The target is a bacterial winged helix DNA-binding domain-containing protein.

Target sequence: MELDPVIHAPARLQIVSLLAAADEAEFGFVRDTVGVSDSVLSKHGSALEAAGYVAVRKGYVGKRPKTWFKLTGKGRAAFTAYVENLQRIVAPSGLSVVPDERVQPVDDQPVDDQRVDDDGRRLVVRRRPSSVPRQ

Starting minibinder sequence: DEIEELKKILENGDPGSAIEALEYFLEIFENKRKGKLSPEEIKIFIKLFNKLVQKILKLIEEQ

Predicted starting complex, target first:
Amino acid sequence: MELDPVIHAPARLQIVSLLAAADEAEFGFVRDTVGVSDSVLSKHGSALEAAGYVAVRKGYVGKRPKTWFKLTGKGRAAFTAYVENLQRIVAPSGLSVVPDERVQPVDDQPVDDQRVDDDGRRLVVRRRPSSVPRQ
Amino acid sequence: DEIEELKKILENGDPGSAIEALEYFLEIFENKRKGKLSPEEIKIFIKLFNKLVQKILKLIEEQ
């Protein structure tokens, strides 16, 4: 259980959370909302882009060049994981409660005595059973 | 309205309130309400989120 160090940095966390809420945001809006300088935002934006968490789009509004940041699918997944890890750290007794493992390997009991093999696998829940059931 | 609820949760210092607030932020970030936020609301949510994270980090240090 560890916090993603790319996201955990204070300015980068604010940038990522802003982009998670806004989808896409212009450089100046991000700068002013996070409260950093142009150079600091550029540095953190580059780090997030290098990690694959942020995409950068350049264009114009009128004659003025503009830069936009957007959270990638990878970045959004990493940010969601970051928040979930915070919840787990705060509430040791309750937060990991998505107890998908409650679905016990026990029912893997291959009652597959029958030939229903495909259905048992196809109905598998999407929550990544932590292991294959042992026979 | 939702902003006021978050502010009340942040006024609490207990772990249960922090977890509820994080859950609420996850719903926002997962696009349940994403397209409905004005720039002003985004600024407020980011400030509240950062505040919440700082509170969580302090709670961890108290351990």
């Amino acid at each position: 259980m560890e916090l993603d160090p790319v996201i955990h940095a204070p300015a980068r966390l604010q940038i990522v959370s802003l982009l998670a809420a806004a989808d896409e945001a212009e450089f100046g809006f991000v700068r002013d909302t996070v409260g950093v300088s142009d150079s600091v935002l550029s540095k953190h934006g580059s780090a997030l882009e290098a990690a694959g968490y942020v995409a950068v789009r350049k264009g114009y509004v009128g004659k003025r060049p503009k830069t936009w940041f957007k959270l990638t699918g990878k970045g959004r997944a990493a940010f969601t994981a970051y928040v979930e890890n915070l919840q787990r750290i705060v509430a040791p007794s309750g937060l990991s409660v998505v107890p998908d493992e409650r679905v016990q390997p026990v029912d893997d009991q291959p009652v597959d005595d029958q030939r229903v093999d495909d259905d048992g696998r196809r109905l598998v829940v999407r929550r990544r059973p932590s292991s294959v059931p042992r026979q | 309205d939702e902003i006021e609820e978050l502010k009340k949760i942040l006024e609490n210092g207990d772990p249960g309130s922090a977890i509820e607030a994080l859950e609420y932020f996850l719903e926002i970030f997962e696009n349940k309400r994403k397209g409905k936020l004005s720039p002003e609301e985004i600024k407020i949510f980011i400030k509240l989120f950062n505040k919440l994270v700082q509170k969580i980090l302090k709670l961890i240090e108290e351990q």

Every structure and every effect on binding described here is a computer prediction, not a measurement.

## Mutant 1: N50F

Asn50, on the binder's third helix, rests against the target's Gln14. When N50F is introduced into the starting design, predicted binding improves, and this mutant becomes the running best.

The binder shifts on the target, and Phe50 reaches target Pro10 and Leu13 while keeping Gln14. The aromatic ring probably covers a nonpolar patch that the small, polar asparagine leaves unused.

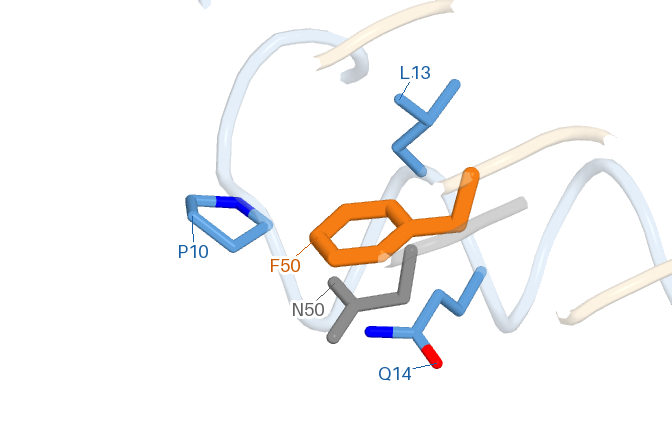
N50F beside target Pro10, Leu13 and Gln14, with the old side chain in gray, the new one in orange and target residues in blue. The close-ups each come from a single predicted structure, whose polar contacts are dashed; the text goes by what most predictions agree on, which may be fewer bonds.

## Mutant 2: P15R

Pro15, on the binder's second helix, only grazes target Val90. Predicted binding after P15R is on par with that of the running best, so proline stays.

Arg15 lies against target Val90 and hydrogen-bonds to the backbone of Ile89 and Val90. Meanwhile, binder Ile19, Phe49 and Val53 lose touch with target Ala91, Val83 and Leu86, respectively. The gains and losses may cancel.

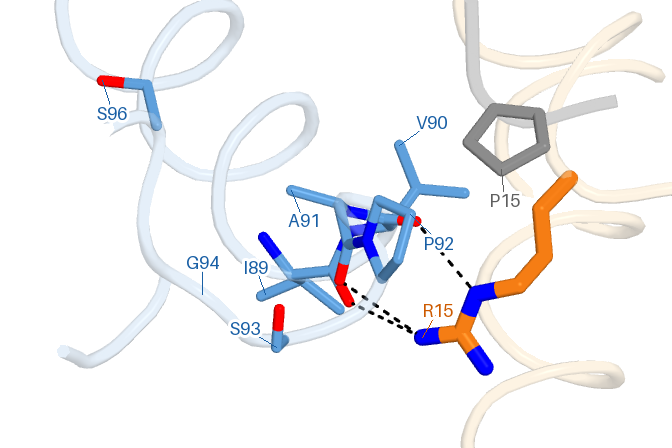
P15R with the target stretch from Ile89 to Gly94, plus Ser96.

## Mutant 3: F29Y/K43L

Binder Phe29 sits among target Ser17, Ala20, Ala21 and Phe79, with a backbone hydrogen bond to Arg76. Binder Lys43 leans on the target's own Phe29 and Thr33. Swapping in F29Y/K43L is predicted to leave a far weaker binder, and neither replacement is kept.

The binder repositions. Tyr29 hydrogen-bonds to the backbone of target Ala21 but loses Ser17, Phe79 and Arg76, while Leu43 retains only Thr33. The added hydroxyl may draw the ring out of its niche, though either replacement could be responsible.

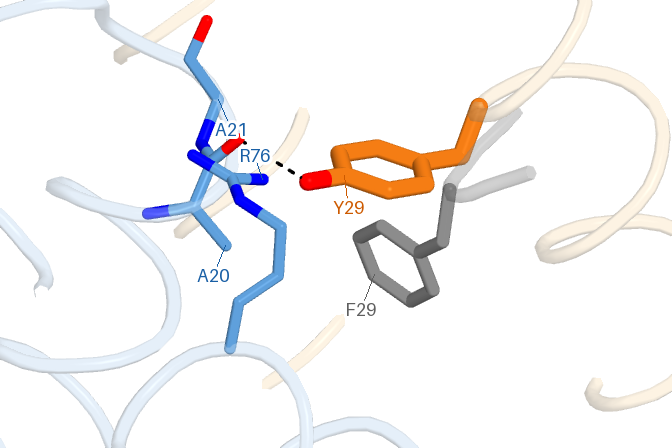
F29Y near target Ala20, Ala21 and Arg76, with the old binder overlaid on the new pose.

## Mutant 4: K32R

Lys32 lies in a binder loop and has no lasting contact with the target. Under K32R, computed affinity hardly moves, and the running best is unchanged.

Although the pose shifts, Arg32 finds no steady partner either. Trading one positive side chain for another outside the interface plausibly matters little.

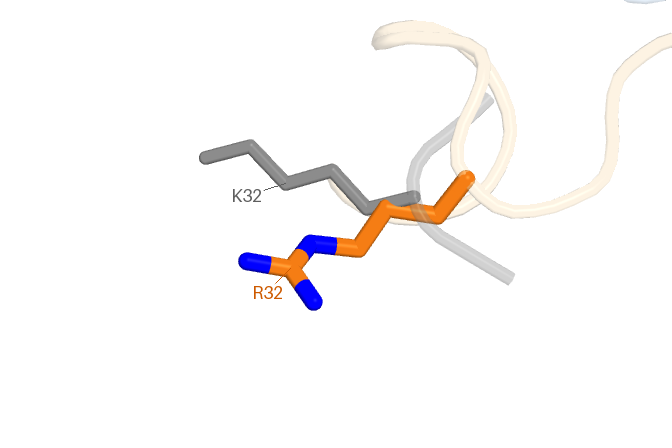
K32R, with no target residue near enough to be drawn.

## Mutant 5: F29E/K43W

This pair replaces binder Phe29, which nestles by target Ala20, Ala21 and Phe79, and binder Lys43, which meets target Phe29 and Thr33. Once F29E/K43W is made, the binder is expected to grip far more loosely than the running best does, and the pair is dropped.

The binder can no longer be placed reliably, so its new contacts are unknown. Burying a charged glutamate in a mostly nonpolar niche is a likely cost, but the bulky tryptophan may contribute too.

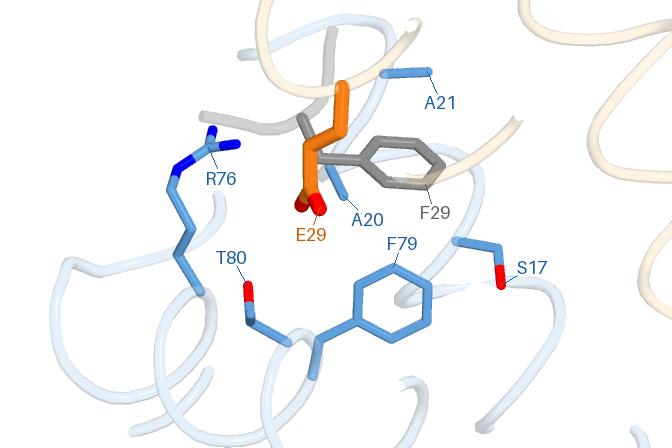
F29E with target Ser17, Ala20, Ala21, Arg76, Phe79 and Thr80.

## Mutant 6: L26G/K43Y/F49L

Binder Leu26 touches target Val83, Lys43 touches target Phe29 and Thr33, and Phe49 spans target Leu13, Ser17, Phe79 and Val83. When L26G/K43Y/F49L is modeled, the complex is greatly destabilized, so the running best stands.

No trustworthy arrangement of the two proteins emerges. Glycine removes a side chain and tends to loosen helices, and leucine fills less space than phenylalanine. Both could erode the nonpolar interface, although their effects cannot be separated from that of K43Y.

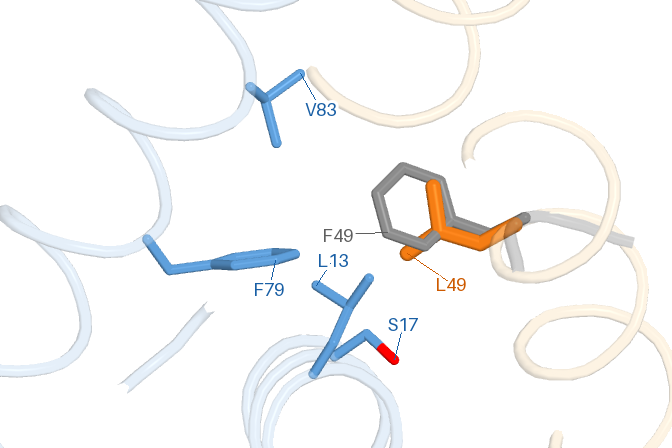
F49L among target Leu13, Ser17, Phe79 and Val83, with the mutant overlaid on the earlier design's pose.

## Mutant 7: K32R/L57E/L59W

On the binder's third helix, Leu57 touches target His8, while Leu59, like Lys32 in the loop, has no regular partner. When K32R/L57E/L59W is introduced into the running best, predicted binding improves, and all three replacements carry forward.

Glu57 stays against His8 and adds a hydrogen bond that leucine's side chain cannot make. The large Trp59 ring reaches target Val90. Elsewhere, binder Glu23 hydrogen-bonds to target Gln87, and packing around target Val83 and Leu86 rearranges. Since K32R alone changes little, the gain probably comes from Glu57, Trp59 or both.

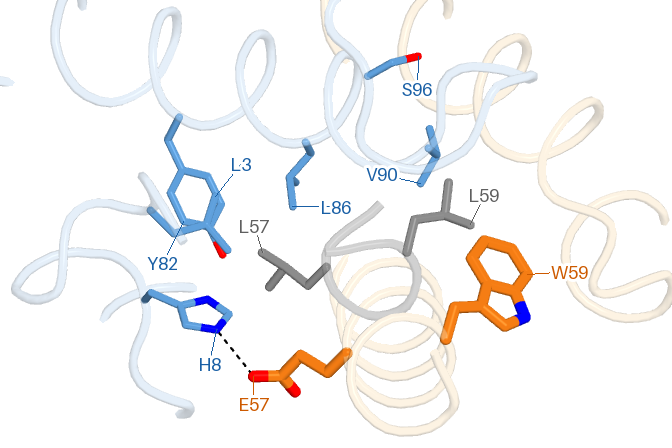
L57E/L59W with target residues including His8, Tyr82, Leu86 and Val90.

## Mutant 8: F29I/N31D

Binder Phe29 fills its niche by target Ser17, Ala20, Ala21 and Phe79, and loop residue Asn31 skims target Ala20, Ala21 and Arg76. Predicted binding after F29I/N31D is worse than that of the running best, so both are set aside.

Ile29 keeps Ala20, Phe79 and the backbone hydrogen bond to Arg76, but gives up Ser17 and Ala21. Asp31 makes no stable contact. Isoleucine may be too small to stand in for the ring, though the new charge could also matter.

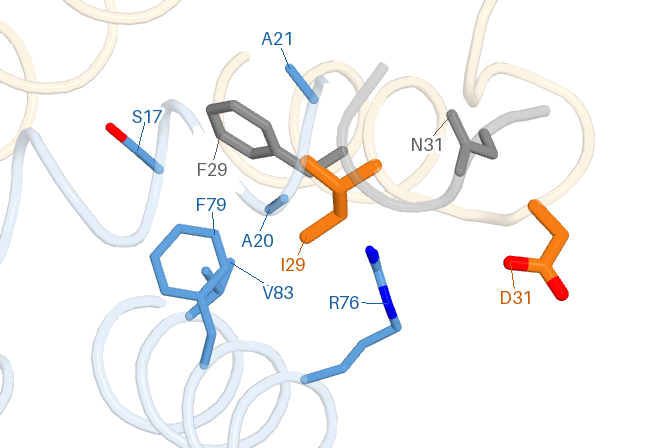
F29I/N31D with target Ser17, Ala20, Ala21, Arg76, Phe79 and Val83.

## Mutant 9: P15N/L22I/V53A

Binder Pro15 brushes target Val90, Leu22 lies against target Leu86 and Gln87, and Val53 meets target Leu13. Swapping in P15N/L22I/V53A is predicted to give a much weaker binder, which is not kept.

The pose changes. Ile22 keeps leucine's partners, but Asn15 has no steady contact and Ala53 scarcely reaches target Leu13 and Leu86. Thinner packing at position 53 is one plausible cause among three simultaneous changes.

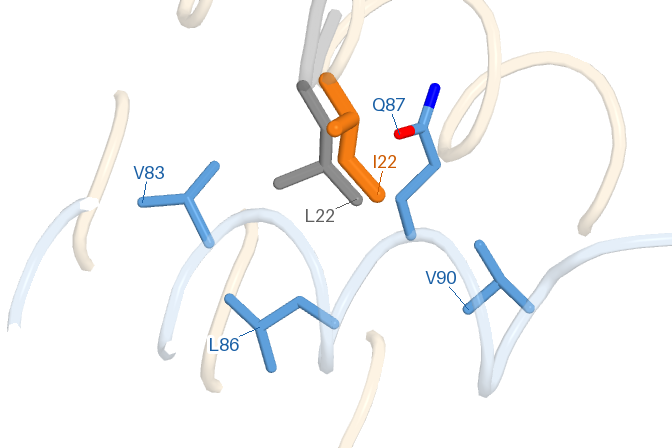
L22I beside target Val83, Leu86, Gln87 and Val90.

## Mutant 10: L22A

Here binder Leu22, the neighbor of target Leu86 and Gln87, is replaced alone. Under L22A, computed affinity moves downward, and leucine is retained.

Ala22 still touches Gln87 but falls short of Leu86, and binder Glu23 loses its hydrogen bond to Gln87. This single replacement suggests that leucine's nonpolar bulk makes a useful fit against the target helix.

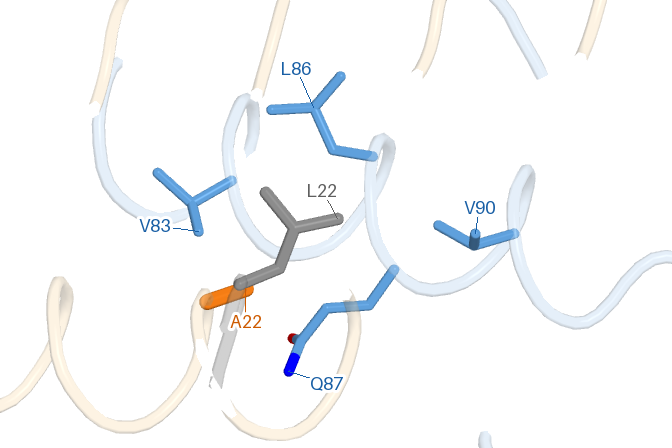
L22A beside target Val83, Leu86, Gln87 and Val90.

## Mutant 11: L22I/I28M

Both positions are on the binder's second helix, where Leu22 meets target Leu86 and Gln87 and Ile28 just reaches target Ala21. Once L22I/I28M is made, the binder is expected to grip more loosely than the running best does, so the pair is discarded.

Ile22 keeps both partners and adds target Val90, Met28 has no settled contact, and binder Glu23 loses its bond to Gln87. Touching more residues is no guarantee of a better fit. Isoleucine branches close to the backbone and may suit this helix less well, or the cost may lie with Met28.

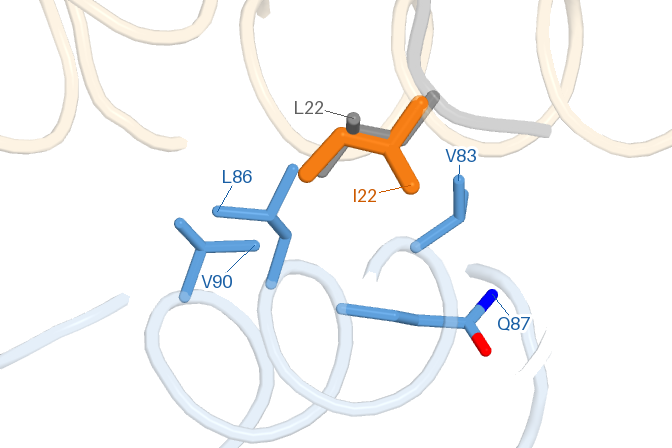
L22I near target Val83, Leu86, Gln87 and Val90, with the old binder overlaid on the new pose.

## Mutant 12: L37Y/F45I

Leu37, in a binder loop, lightly touches target Ala21, and Phe45, on the third helix, has no consistent target contact. When L37Y/F45I is modeled, the complex is stabilized, making this mutant the running best.

Neither new side chain steadily engages the target, so the contacts do not explain the gain. A change in the binder's internal packing is one possibility. The bond between binder Glu23 and target Gln87 disappears here too, which suggests it is dispensable.

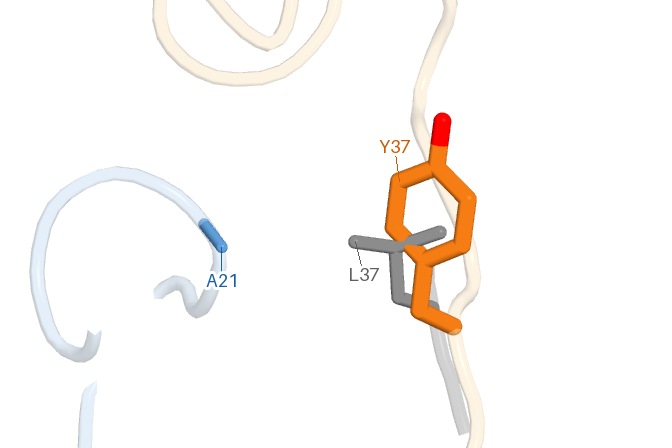
L37Y near target Ala21.

## Mutant 13: L22Q/N31F/K43Y

Binder Leu22 rests on target Leu86 and Gln87, Lys43 rests on target Thr33, and Asn31 now has no steady partner. When L22Q/N31F/K43Y is introduced into the running best, predicted binding declines sharply, and none of the three is adopted.

Gln22 keeps only Gln87, Tyr43 stays on Thr33, and Phe31 finds nothing to hold. Binder Trp59 also parts from target Val90. As with alanine, losing the nonpolar contact between position 22 and Leu86 may be part of the cost.

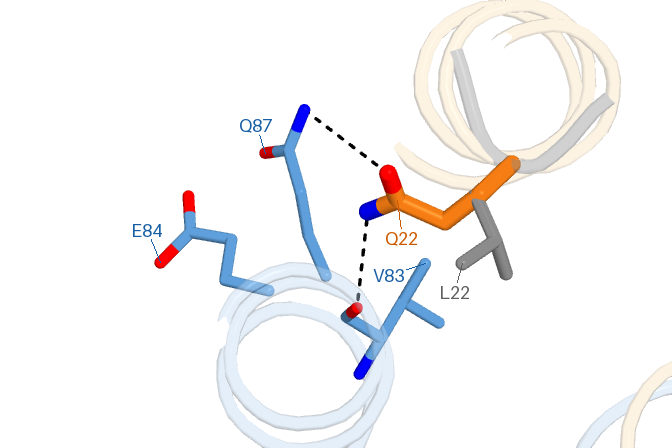
L22Q near target Val83, Glu84 and Gln87, with the old binder overlaid on the new pose.

## Mutant 14: L22K/E27Q/I42L

Binder Leu22 contacts target Leu86 and Gln87, Glu27 has no fixed partner, and Ile42 sits against target Ala22 and Phe29. Predicted binding after L22K/E27Q/I42L is far worse than that of the running best, which stays in place.

The new contacts look attractive. Lys22 touches target Val83 and hydrogen-bonds to Gln87, Leu42 adds target Leu18 and Ala21, and binder Lys47 bonds to the backbone of target Val34. However, position 22 again loses Leu86, and placing a charge against this nonpolar surface may outweigh those gains. The other replacements cannot be ruled out.

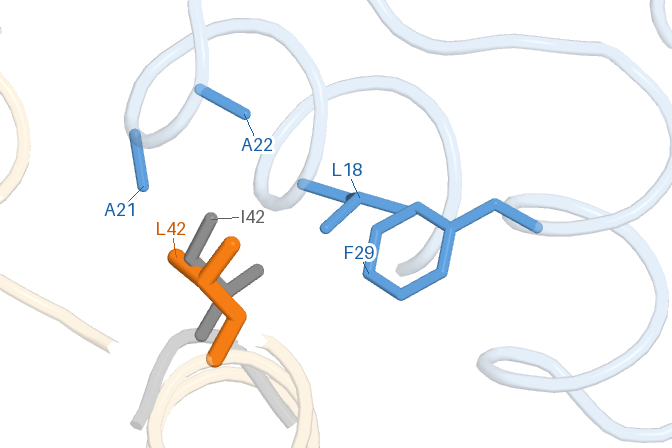
I42L among target Leu18, Ala21, Ala22 and Phe29.

## Mutant 15: P15R

In the current running best, binder Pro15 has no persistent target contact. Swapping in P15R is predicted to leave an about equally good binder, so proline remains.

Arg15 lies against target Val90, this time without the backbone hydrogen bonds. A contact at the rim of the interface seems to add little.

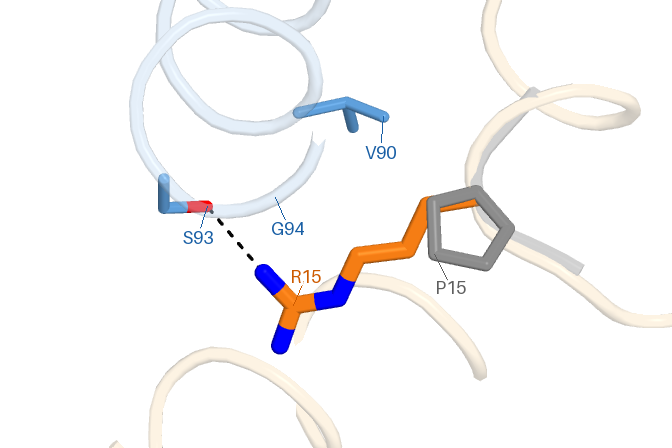
P15R with target Val90, Ser93 and Gly94.

## Mutant 16: I19K

Ile19, on the binder's second helix, covers target Val90 and Ala91. Under I19K, computed affinity stays about level, and the replacement is not carried forward.

Lys19 makes only glancing contact with Val90, and binder Trp59 loses its hold on that residue. These contacts may contribute little, and a flexible lysine can probably turn its charge toward water.

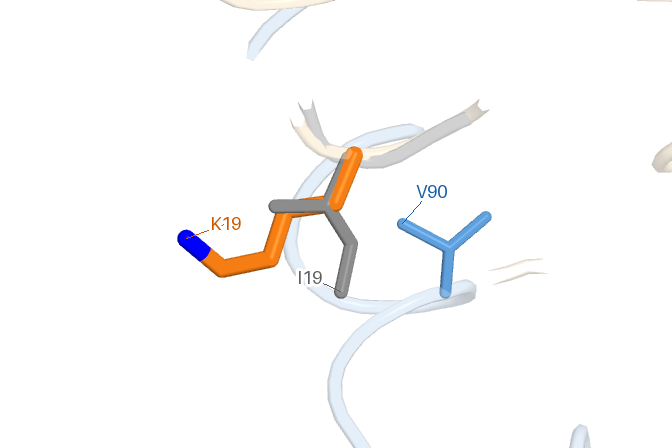
I19K near target Val90, with the old binder overlaid on the new pose.

## What this target wants from a binder

The overall best is mutant 12, which carries K32R/L37Y/F45I/N50F/L57E/L59W. Its predicted binding is far better than that of the starting design, and its interface is modeled with confidence.

Final sequence: DEIEELKKILENGDPGSAIEALEYFLEIFENRRKGKYSPEEIKIIIKLFFKLVQKIEKWIEEQ

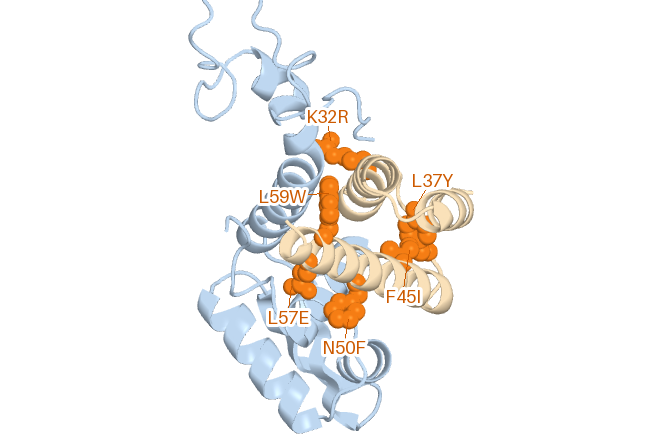
The whole final complex, with the target in pale blue, the binder in pale orange and side chains that differ from the start as orange spheres.

The predictions favor a broad, mostly nonpolar face built from the binder's second and third helices. The clearest evidence supports phenylalanine at binder position 50, over target Pro10, Leu13 and Gln14, and leucine at position 22, against target Leu86 and Gln87. Binder Phe29, by target Ala20, Ala21 and Phe79, appears to need its plain aromatic ring, although it is only ever replaced alongside other residues. Binder Leu26, Ile42, Ile46, Phe49, Val53, Ile56 and Ile60 fill out the nonpolar face, without individual tests of their worth.

Toward the end of the third helix, the predictions favor a hydrogen-bonding Glu57 by target His8 together with Trp59 by target Val90, a pair introduced with Arg32. Binder Tyr37 and Ile45 are also favored jointly, despite lacking steady target contacts. Positions 15, 19 and 32 tolerate the positive side chains tried there, with no clear benefit.

The predictions argue against shrinking binder Leu22, and against combinations that put polar, charged or differently branched side chains at 22 or 29, trim Leu26, Phe49 or Val53, or replace Lys43. They favor preserving the fit of the central nonpolar side chains over collecting extra hydrogen bonds.